Student: The target is the large ribosomal subunit protein uL18c from the red algae Florideophyceae, and the site is a patch of helices and adjoining loops. The binder is a nanobody.

The target sequence is: MRNKIKGTSVRPRFYVFRSNKHIYAQIIDDTNNTVLTSSSSISQDIKINYKVKLYGNCKISKVIGCDIANKALKKGITQVVFDRGHKLYHGRIKALAEAAREQGIKF

The starting design is: EVQLVESGGGLVQTGDSLRLSCAASGSGSSFSMLAWFRQAPGKQRELVARVTSSGSELYADFAKVRFTISRDTAKQTVYLQMSSLRPEDTAVYYCAVSDSRDFYWGQGTQVTVSS

Modelled complex:
Amino acid sequence: MRNKIKGTSVRPRFYVFRSNKHIYAQIIDDTNNTVLTSSSSISQDIKINYKVKLYGNCKISKVIGCDIANKALKKGITQVVFDRGHKLYHGRIKALAEAAREQGIKF
Amino acid sequence: EVQLVESGGGLVQTGDSLRLSCAASGSGSSFSMLAWFRQAPGKQRELVARVTSSGSELYADFAKVRFTISRDTAKQTVYLQMSSLRPEDTAVYYCAVSDSRDFYWGQGTQVTVSS
Repeated sequence: MRNKIKGTSVRPRFYVFRSNKHIYAQIIDDTNNTVLTSSSSISQDIKINYKVKLYGNCKISKVIGCDIANKALKKGITQVVFDRGHKLYHGRIKALAEAAREQGIKF
Repeated sequence: EVQLVESGGGLVQTGDSLRLSCAASGSGSSFSMLAWFRQAPGKQRELVARVTSSGSELYADFAKVRFTISRDTAKQTVYLQMSSLRPEDTAVYYCAVSDSRDFYWGQGTQVTVSS
């Protein structure tokens, strides 16, 4: 995709990316080049709070989806533009996104 | 179209309590989230509290101890019980709901807390 998905201050970009073992999410204001908040399966806070095996499977993907959405809401961010990069919308990416929607953000 | 009507705001003294109500009507009766936000003059809108259809509650740090969100599913109404009010709680309080299509805002109700 030659034209990259961009977010604004009002509707920031919800970027999700994954490795073989971990999954990451960021809320990004592309107009100010600022990461507004983030969540990942590597994070010590996620490991402490959830007491589950912290690999990038679908179970942890739901945890990360909830976490990033709640952090965004606390900052007043209610609408975002979803950016899955070149990955398909299924599996871990889908699990994360659907969990985020359940917390109340729209994309 | 979804319509939200907030009520219960007003002028109160430091230490008082208020209960805000927001009645939702329209085609969006299946809301996934109901919430309260606030905006003080010259400040950005910030979350106060949110409740999901599954009953999960989220509070801003300033609200965790002093405020309680609740919903009445039968009336499609969300409430915010505010206690121990402070002058810094002075703001317009907005009801918000979301469904599968969109995010909807009320017009706001003013809460003013005098010292």

How do they meet?

Tutor: Every structure and outcome here is predicted, not measured. Numbering runs sequentially along each chain, not by an antibody scheme.

In the binder's CDR2, Arg50 hydrogen-bonds to target Asn70 and Gln103, Thr52 rests against that glutamine, and Leu58 lies across target Asn70, Leu73 and Lys74. Met33 in CDR1 meets target Gly104. In CDR3, Phe103 sits against target Thr78 and Lys106, and the Asp99 backbone bonds to that lysine. From the framework, Phe37 and Trp105 cover target Thr78, while Leu47 touches target Leu73 and Lys74.

Student: What does the first trial, Thr52→Lys/Phe103→His, do for the binder?

Tutor: It is expected to enhance affinity, and becomes the working design. His103 keeps the phenylalanine's packing, and its polar ring adds hydrogen bonds to the target backbone at Thr78 and Gly104. Lys52 only grazes target Glu102 and Gln103, and binder Arg50 loses its bond to target Asn70. The new bonds may explain the gain, but neither substitution is tested alone.

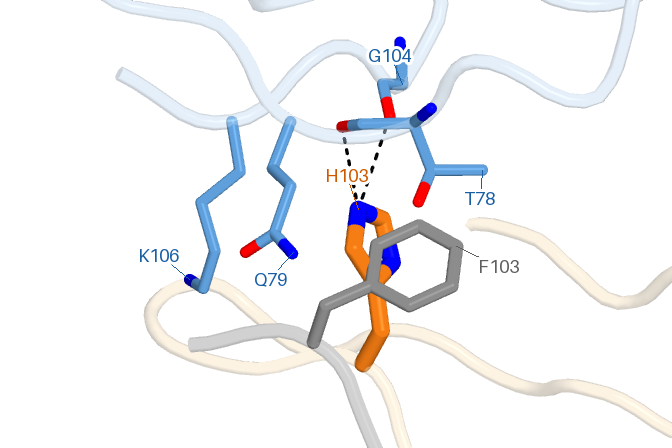
Phe103→His near target Thr78, Gly104 and Lys106, with the old side chain gray, the new one orange and target residues blue. Each close-up shows one of several predicted models, with close polar atoms joined by dashes; the text counts only contacts that most of the models share.

Student: What about Met33→His/Arg50→Ser/Leu58→Gln?

Tutor: This is expected to reduce affinity sharply, and no reliable bound arrangement emerges. Serine is probably too short to reproduce arginine's bonds to target Gln103, while the other changes turn nonpolar packing residues polar. The working design stays as it is.

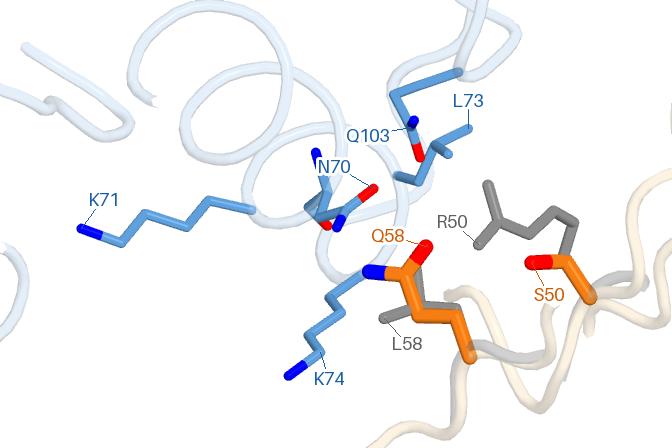
Leu58→Gln and Arg50→Ser, overlaid on the earlier pose beside target Asn70, Leu73, Lys74 and Gln103.

Student: And Leu58→Thr/Arg101→Tyr?

Tutor: A large loss of affinity is expected. Arg101 in CDR3 only brushes target Lys106, whereas Leu58 packs along a target helix that the shorter, more polar threonine may cover poorly. Without a dependable model of the complex, that remains an inference.

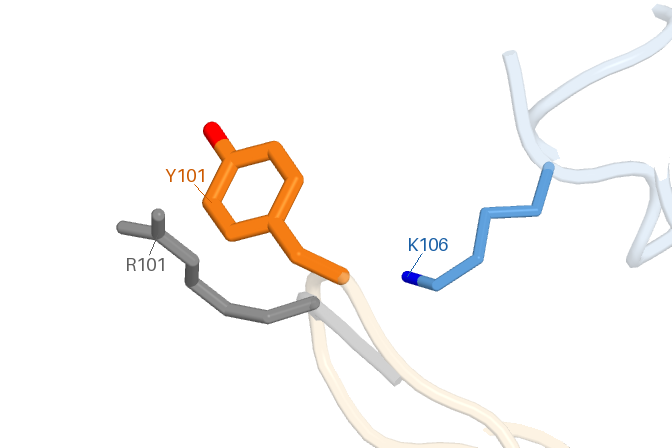
Arg101→Tyr, overlaid on the earlier pose near target Lys106.

Student: How does Arg50→Leu/Arg101→Met/Asp102→Ala fare?

Tutor: It is expected to reduce affinity greatly, leaving the binder's placement uncertain. A leucine side chain cannot hydrogen-bond to target Gln103 as arginine does. The CDR3 substitutions also remove charges from the fringe of target Lys106, which could contribute.

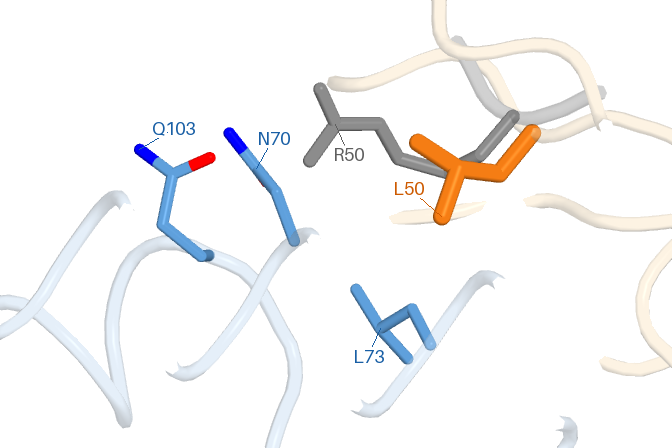
Arg50→Leu beside target Asn70, Leu73 and Gln103.

Student: What happens with Arg50→Gly/Leu58→Gln/Arg101→Tyr?

Tutor: Predicted affinity falls steeply, with no trustworthy complex to inspect. Glycine has no side chain to offer target Gln103, glutamine may suit target Leu73 less well than leucine does, and tyrosine replaces a flexible CDR3 side chain with a bulky ring.

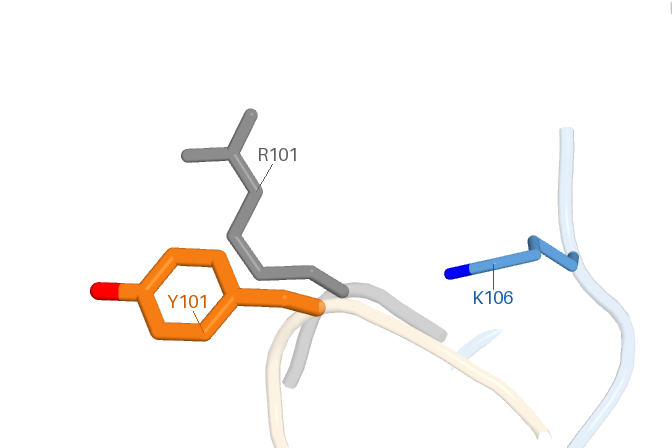
Arg101→Tyr and target Lys106, shown in the earlier pose.

Student: Suppose the trial is Arg50→Glu/Leu58→Val/Asp102→Leu.

Tutor: That too is expected to reduce affinity severely, and its docking is unresolved. Glutamate cannot replace arginine as a hydrogen-bond donor to the target backbone. Valine is nonpolar but may lack leucine's reach along the helix. Binder Asp102 has little direct contact to lose.

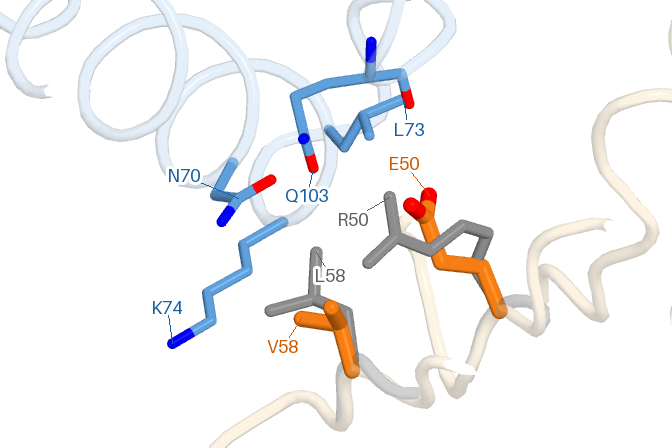
Arg50→Glu and Leu58→Val, placed on the earlier pose with target Asn70, Leu73, Lys74 and Gln103.

Student: What comes of Leu58→Trp/Tyr59→Phe?

Tutor: Much weaker binding is predicted, without a settled orientation. Tryptophan may be too bulky for the place leucine occupies against target Asn70, Leu73 and Lys74. Its CDR2 neighbour Tyr59 only skims that lysine, though losing the hydroxyl could also matter.

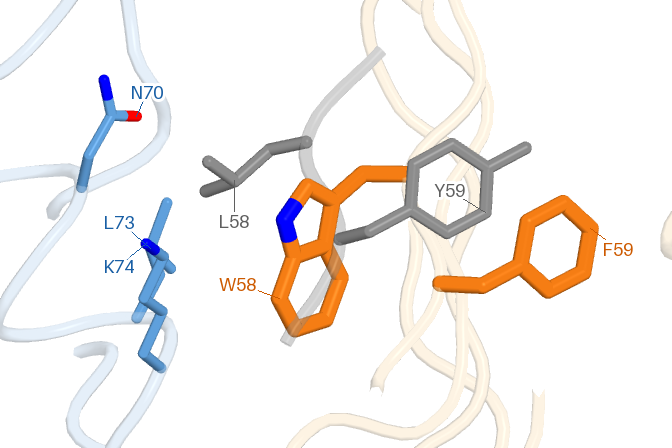
Leu58→Trp and Tyr59→Phe beside target Asn70, Leu73 and Lys74.

Student: And Leu58→Phe/Tyr59→His/Arg101→Gln?

Tutor: Together they are expected to reduce affinity markedly. The new contacts cannot be read reliably, but of the replaced residues only Leu58 packs substantially on the target. Phenylalanine is also hydrophobic, so shape may matter there as well as greasiness.

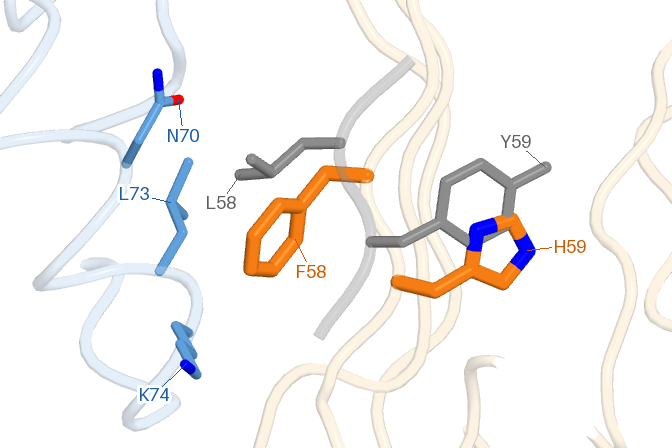
Leu58→Phe and Tyr59→His near target Asn70, Leu73 and Lys74.

Student: What does Lys52→Arg/Leu58→Glu/Tyr59→Asp give?

Tutor: A large predicted drop in affinity, and no well-defined complex. Acids near target Lys74 might look attractive, but glutamate puts a charge where leucine touches the nonpolar target Leu73, and shedding water from a charge is costly. Arg52 preserves the charge of a lysine that makes only light contact.

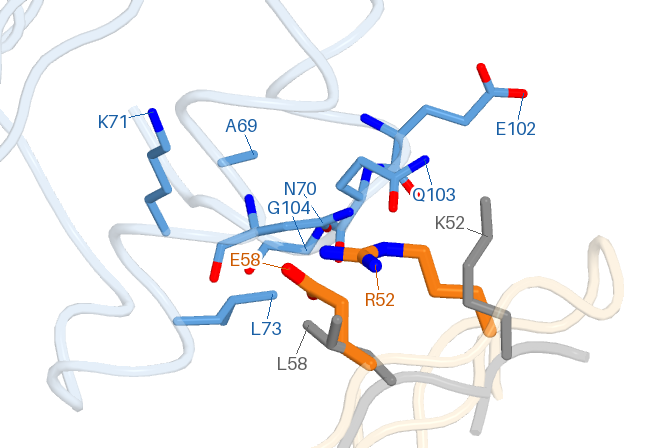
Leu58→Glu and Lys52→Arg, overlaid on the earlier pose near target Asn70, Leu73, Glu102 and Gln103.

Student: How about Met33→Ser/Tyr59→Met?

Tutor: This pair is expected to reduce affinity strongly, with no convincing placement. Serine probably cannot span the gap to target Gly104 as methionine does. Binder Tyr59 hardly meets the target, but its ring might support the nanobody's own structure.

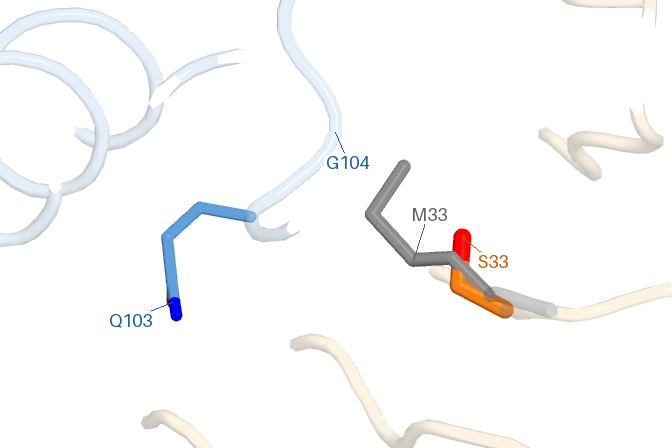
Met33→Ser, placed on the earlier pose beside target Gln103 and Gly104.

Student: What follows from Lys52→Gly/Tyr59→Gln/His103→Asn?

Tutor: Affinity is expected to be far lower, and the bound geometry is uncertain. Asparagine can hydrogen-bond, but lacks the ring that histidine lays against target Thr78, Gly104 and Lys106. The other substitutions replace glancing contacts, although glycine may also loosen CDR2.

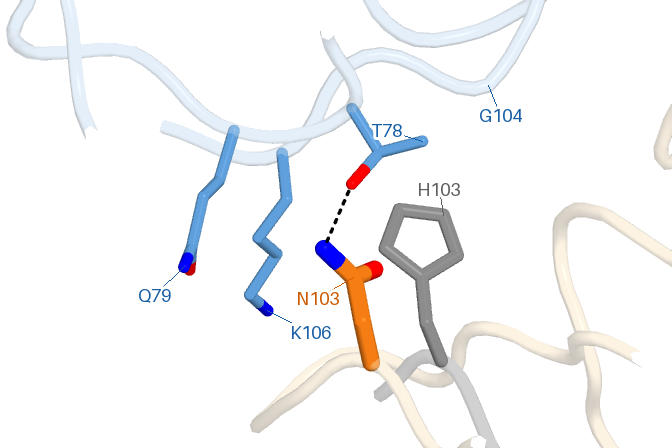
His103→Asn near target Thr78, Gly104 and Lys106.

Student: And Arg50→Asp/Arg101→Lys?

Tutor: It is expected to reduce affinity drastically, yielding no credible complex. Lysine is a conservative replacement at a marginal contact, so suspicion falls on Asp50, which is short, oppositely charged and unable to donate arginine's bonds to target Gln103.

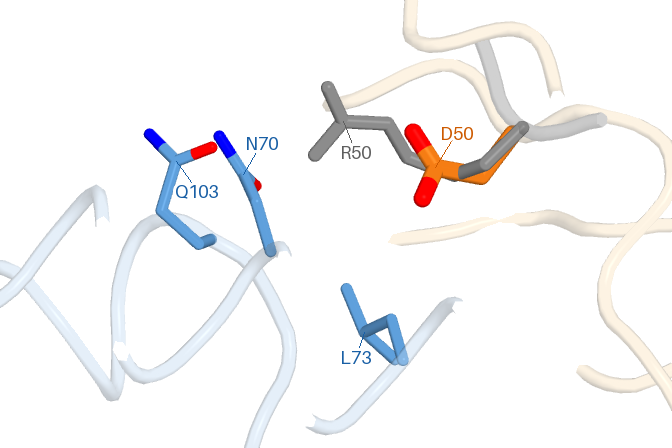
Arg50→Asp beside target Asn70, Leu73 and Gln103.

Student: Where does Arg50→Phe/Leu58→Asp/Asp102→Ser land?

Tutor: Far below the working design in predicted affinity. With no reliable structure, the likely reading is a double mismatch: a nonpolar ring replaces the hydrogen-bond partner of target Gln103, and an acid replaces the leucine against target Leu73. The serine alters only a faint CDR3 contact.

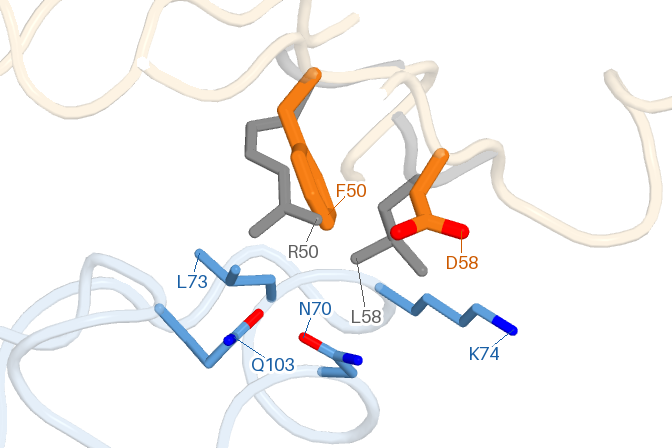
Leu58→Asp and Arg50→Phe, overlaid on the earlier pose with target Asn70, Leu73, Lys74 and Gln103.

Student: What about Lys52→Leu/Ser100→Arg/His103→Tyr?

Tutor: This trial is expected to enhance affinity, and all three substitutions enter the working design. Leu52 packs against target Gln103, which lysine only grazes. Tyr103 keeps a ring on target Thr78 and Lys106 and a bond to the target's Gly104 backbone, but gives up the bond to that threonine. Arg100 in CDR3, like serine, just brushes target Lys106, and binder Met33 loses its packing on target Gly104. With contacts both gained and lost, no single substitution can take the credit.

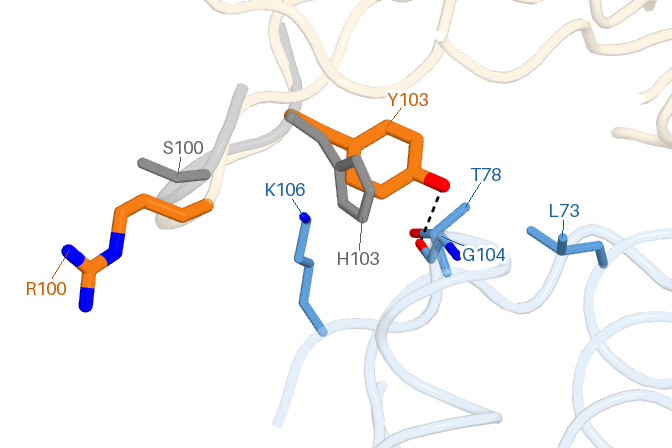
His103→Tyr and Ser100→Arg near target Thr78, Gly104 and Lys106.

Student: How does Leu58→Tyr/Tyr59→His compare with that?

Tutor: It is expected to reduce affinity, so it is not kept. Tyr58 still meets target Asn70 and Lys74 but loses target Leu73, and His59 has no lasting contact. Framework Gln44 gains a hydrogen bond to the target's Lys75 backbone, apparently too little compensation. This fits the idea that leucine-to-leucine packing matters.

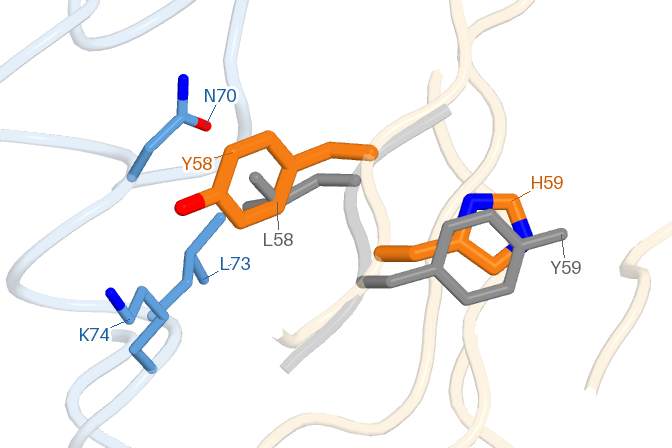
Leu58→Tyr and Tyr59→His beside target Asn70, Leu73 and Lys74.

Student: And Arg50→Glu/Arg100→Asp/Tyr103→Arg?

Tutor: A steep fall in affinity is expected, with no dependable binding mode. The variant removes both the arginine that bonds to target Gln103 and the ring that covers target Thr78. Any attraction between Asp100 and target Lys106 seems insufficient to offset that.

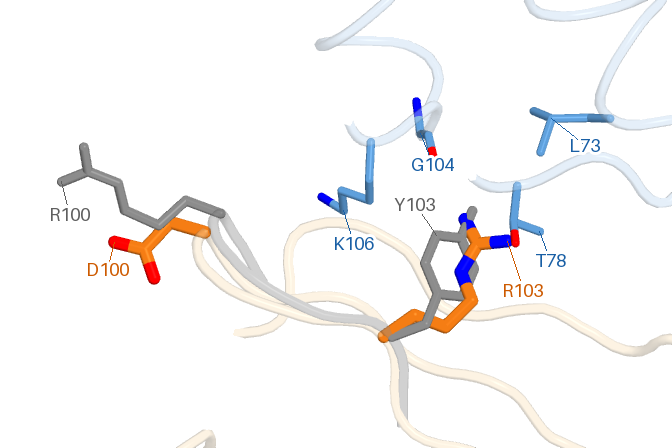
Tyr103→Arg and Arg100→Asp, placed on the earlier pose near target Thr78, Gly104 and Lys106.

Student: What happens with Leu52→Lys/Tyr59→Lys/Asp102→Glu?

Tutor: These are expected to enhance affinity, and are carried forward. Their own contacts do not explain it: Lys52 trades packing for a light touch on target Glu102 and Gln103, while binder Lys59 and Glu102, like their predecessors, only skim target Lys74 and Lys106 respectively. Elsewhere, binder Met33 now packs against target Gln103 and Gly104, and framework Leu47 gains a backbone-to-backbone hydrogen bond with target Lys74. The nanobody may be seated better overall.

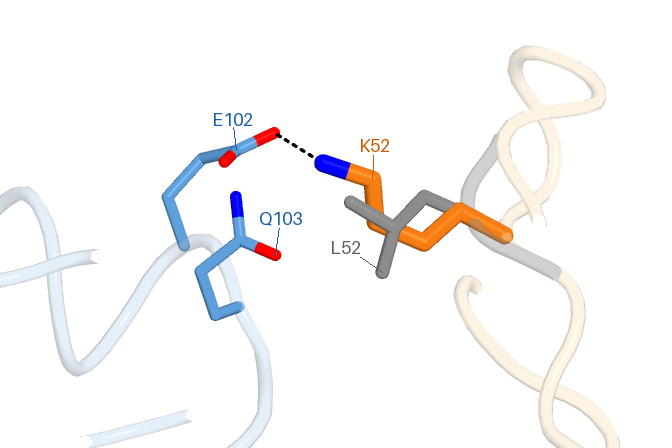
Leu52→Lys beside target Glu102 and Gln103.

Student: How does Lys52→Asp/Ser98→Ala/Arg101→Lys fare?

Tutor: It is expected to reduce affinity, leaving the working design unchanged. Ser98 in CDR3 hydrogen-bonds to target Lys106, whereas alanine, lacking the hydroxyl, scarcely reaches it. Asp52 makes no steady contact, perhaps because target Glu102 repels it, and Lys101 stays as peripheral as arginine.

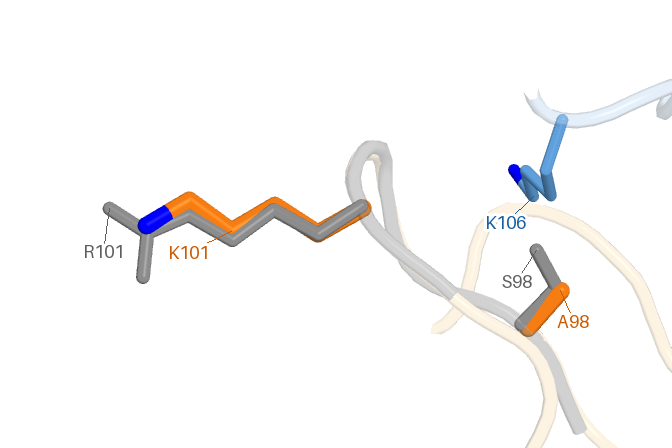
Ser98→Ala and Arg101→Lys near target Lys106.

Student: Which design is best overall?

Tutor: The one carrying Thr52→Lys/Tyr59→Lys/Ser100→Arg/Asp102→Glu/Phe103→Tyr. Relative to the start, that combination is expected to enhance affinity greatly, and its interface is predicted with confidence.

Its sequence is: EVQLVESGGGLVQTGDSLRLSCAASGSGSSFSMLAWFRQAPGKQRELVARVKSSGSELKADFAKVRFTISRDTAKQTVYLQMSSLRPEDTAVYYCAVSDRREYYWGQGTQVTVSS

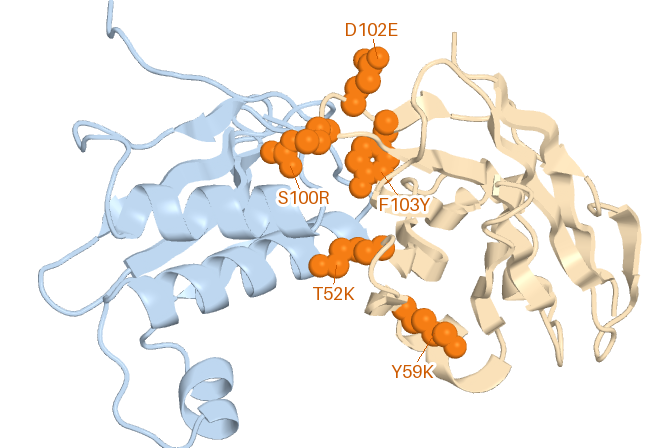
The whole final complex, with the target pale blue, the binder pale orange and side chains that differ from the start as orange spheres.

Student: So what does this target want from a binder?

Tutor: The predictions favor Arg50, a long hydrogen-bond donor, for target Gln103, and Leu58, a medium-sized nonpolar side chain, against target Asn70, Leu73 and Lys74. At binder position 103 they favor a ring that can also hydrogen-bond, tyrosine or histidine, covering target Thr78 and Lys106 while reaching the target's Gly104 backbone.

Around these, binder Met33 supplies flexible packing, and the Ser98 hydroxyl and Asp99 backbone hold target Lys106. The framework matters too: Phe37 and Trp105 cover target Thr78, Leu47 meets target Leu73 and Lys74, and Arg45 bonds to the target's Gly76 backbone. Binder positions 52, 59, 100 and 102 lie at the rim and can accommodate long, charged side chains.

The predictions argue against short, acidic or nonpolar replacements for Arg50, smaller, polar or aromatic replacements for Leu58, and losing Met33, the Ser98 hydroxyl or the binder's ring at 103. Because every trial combines substitutions, these preferences are inferred from patterns rather than isolated effects.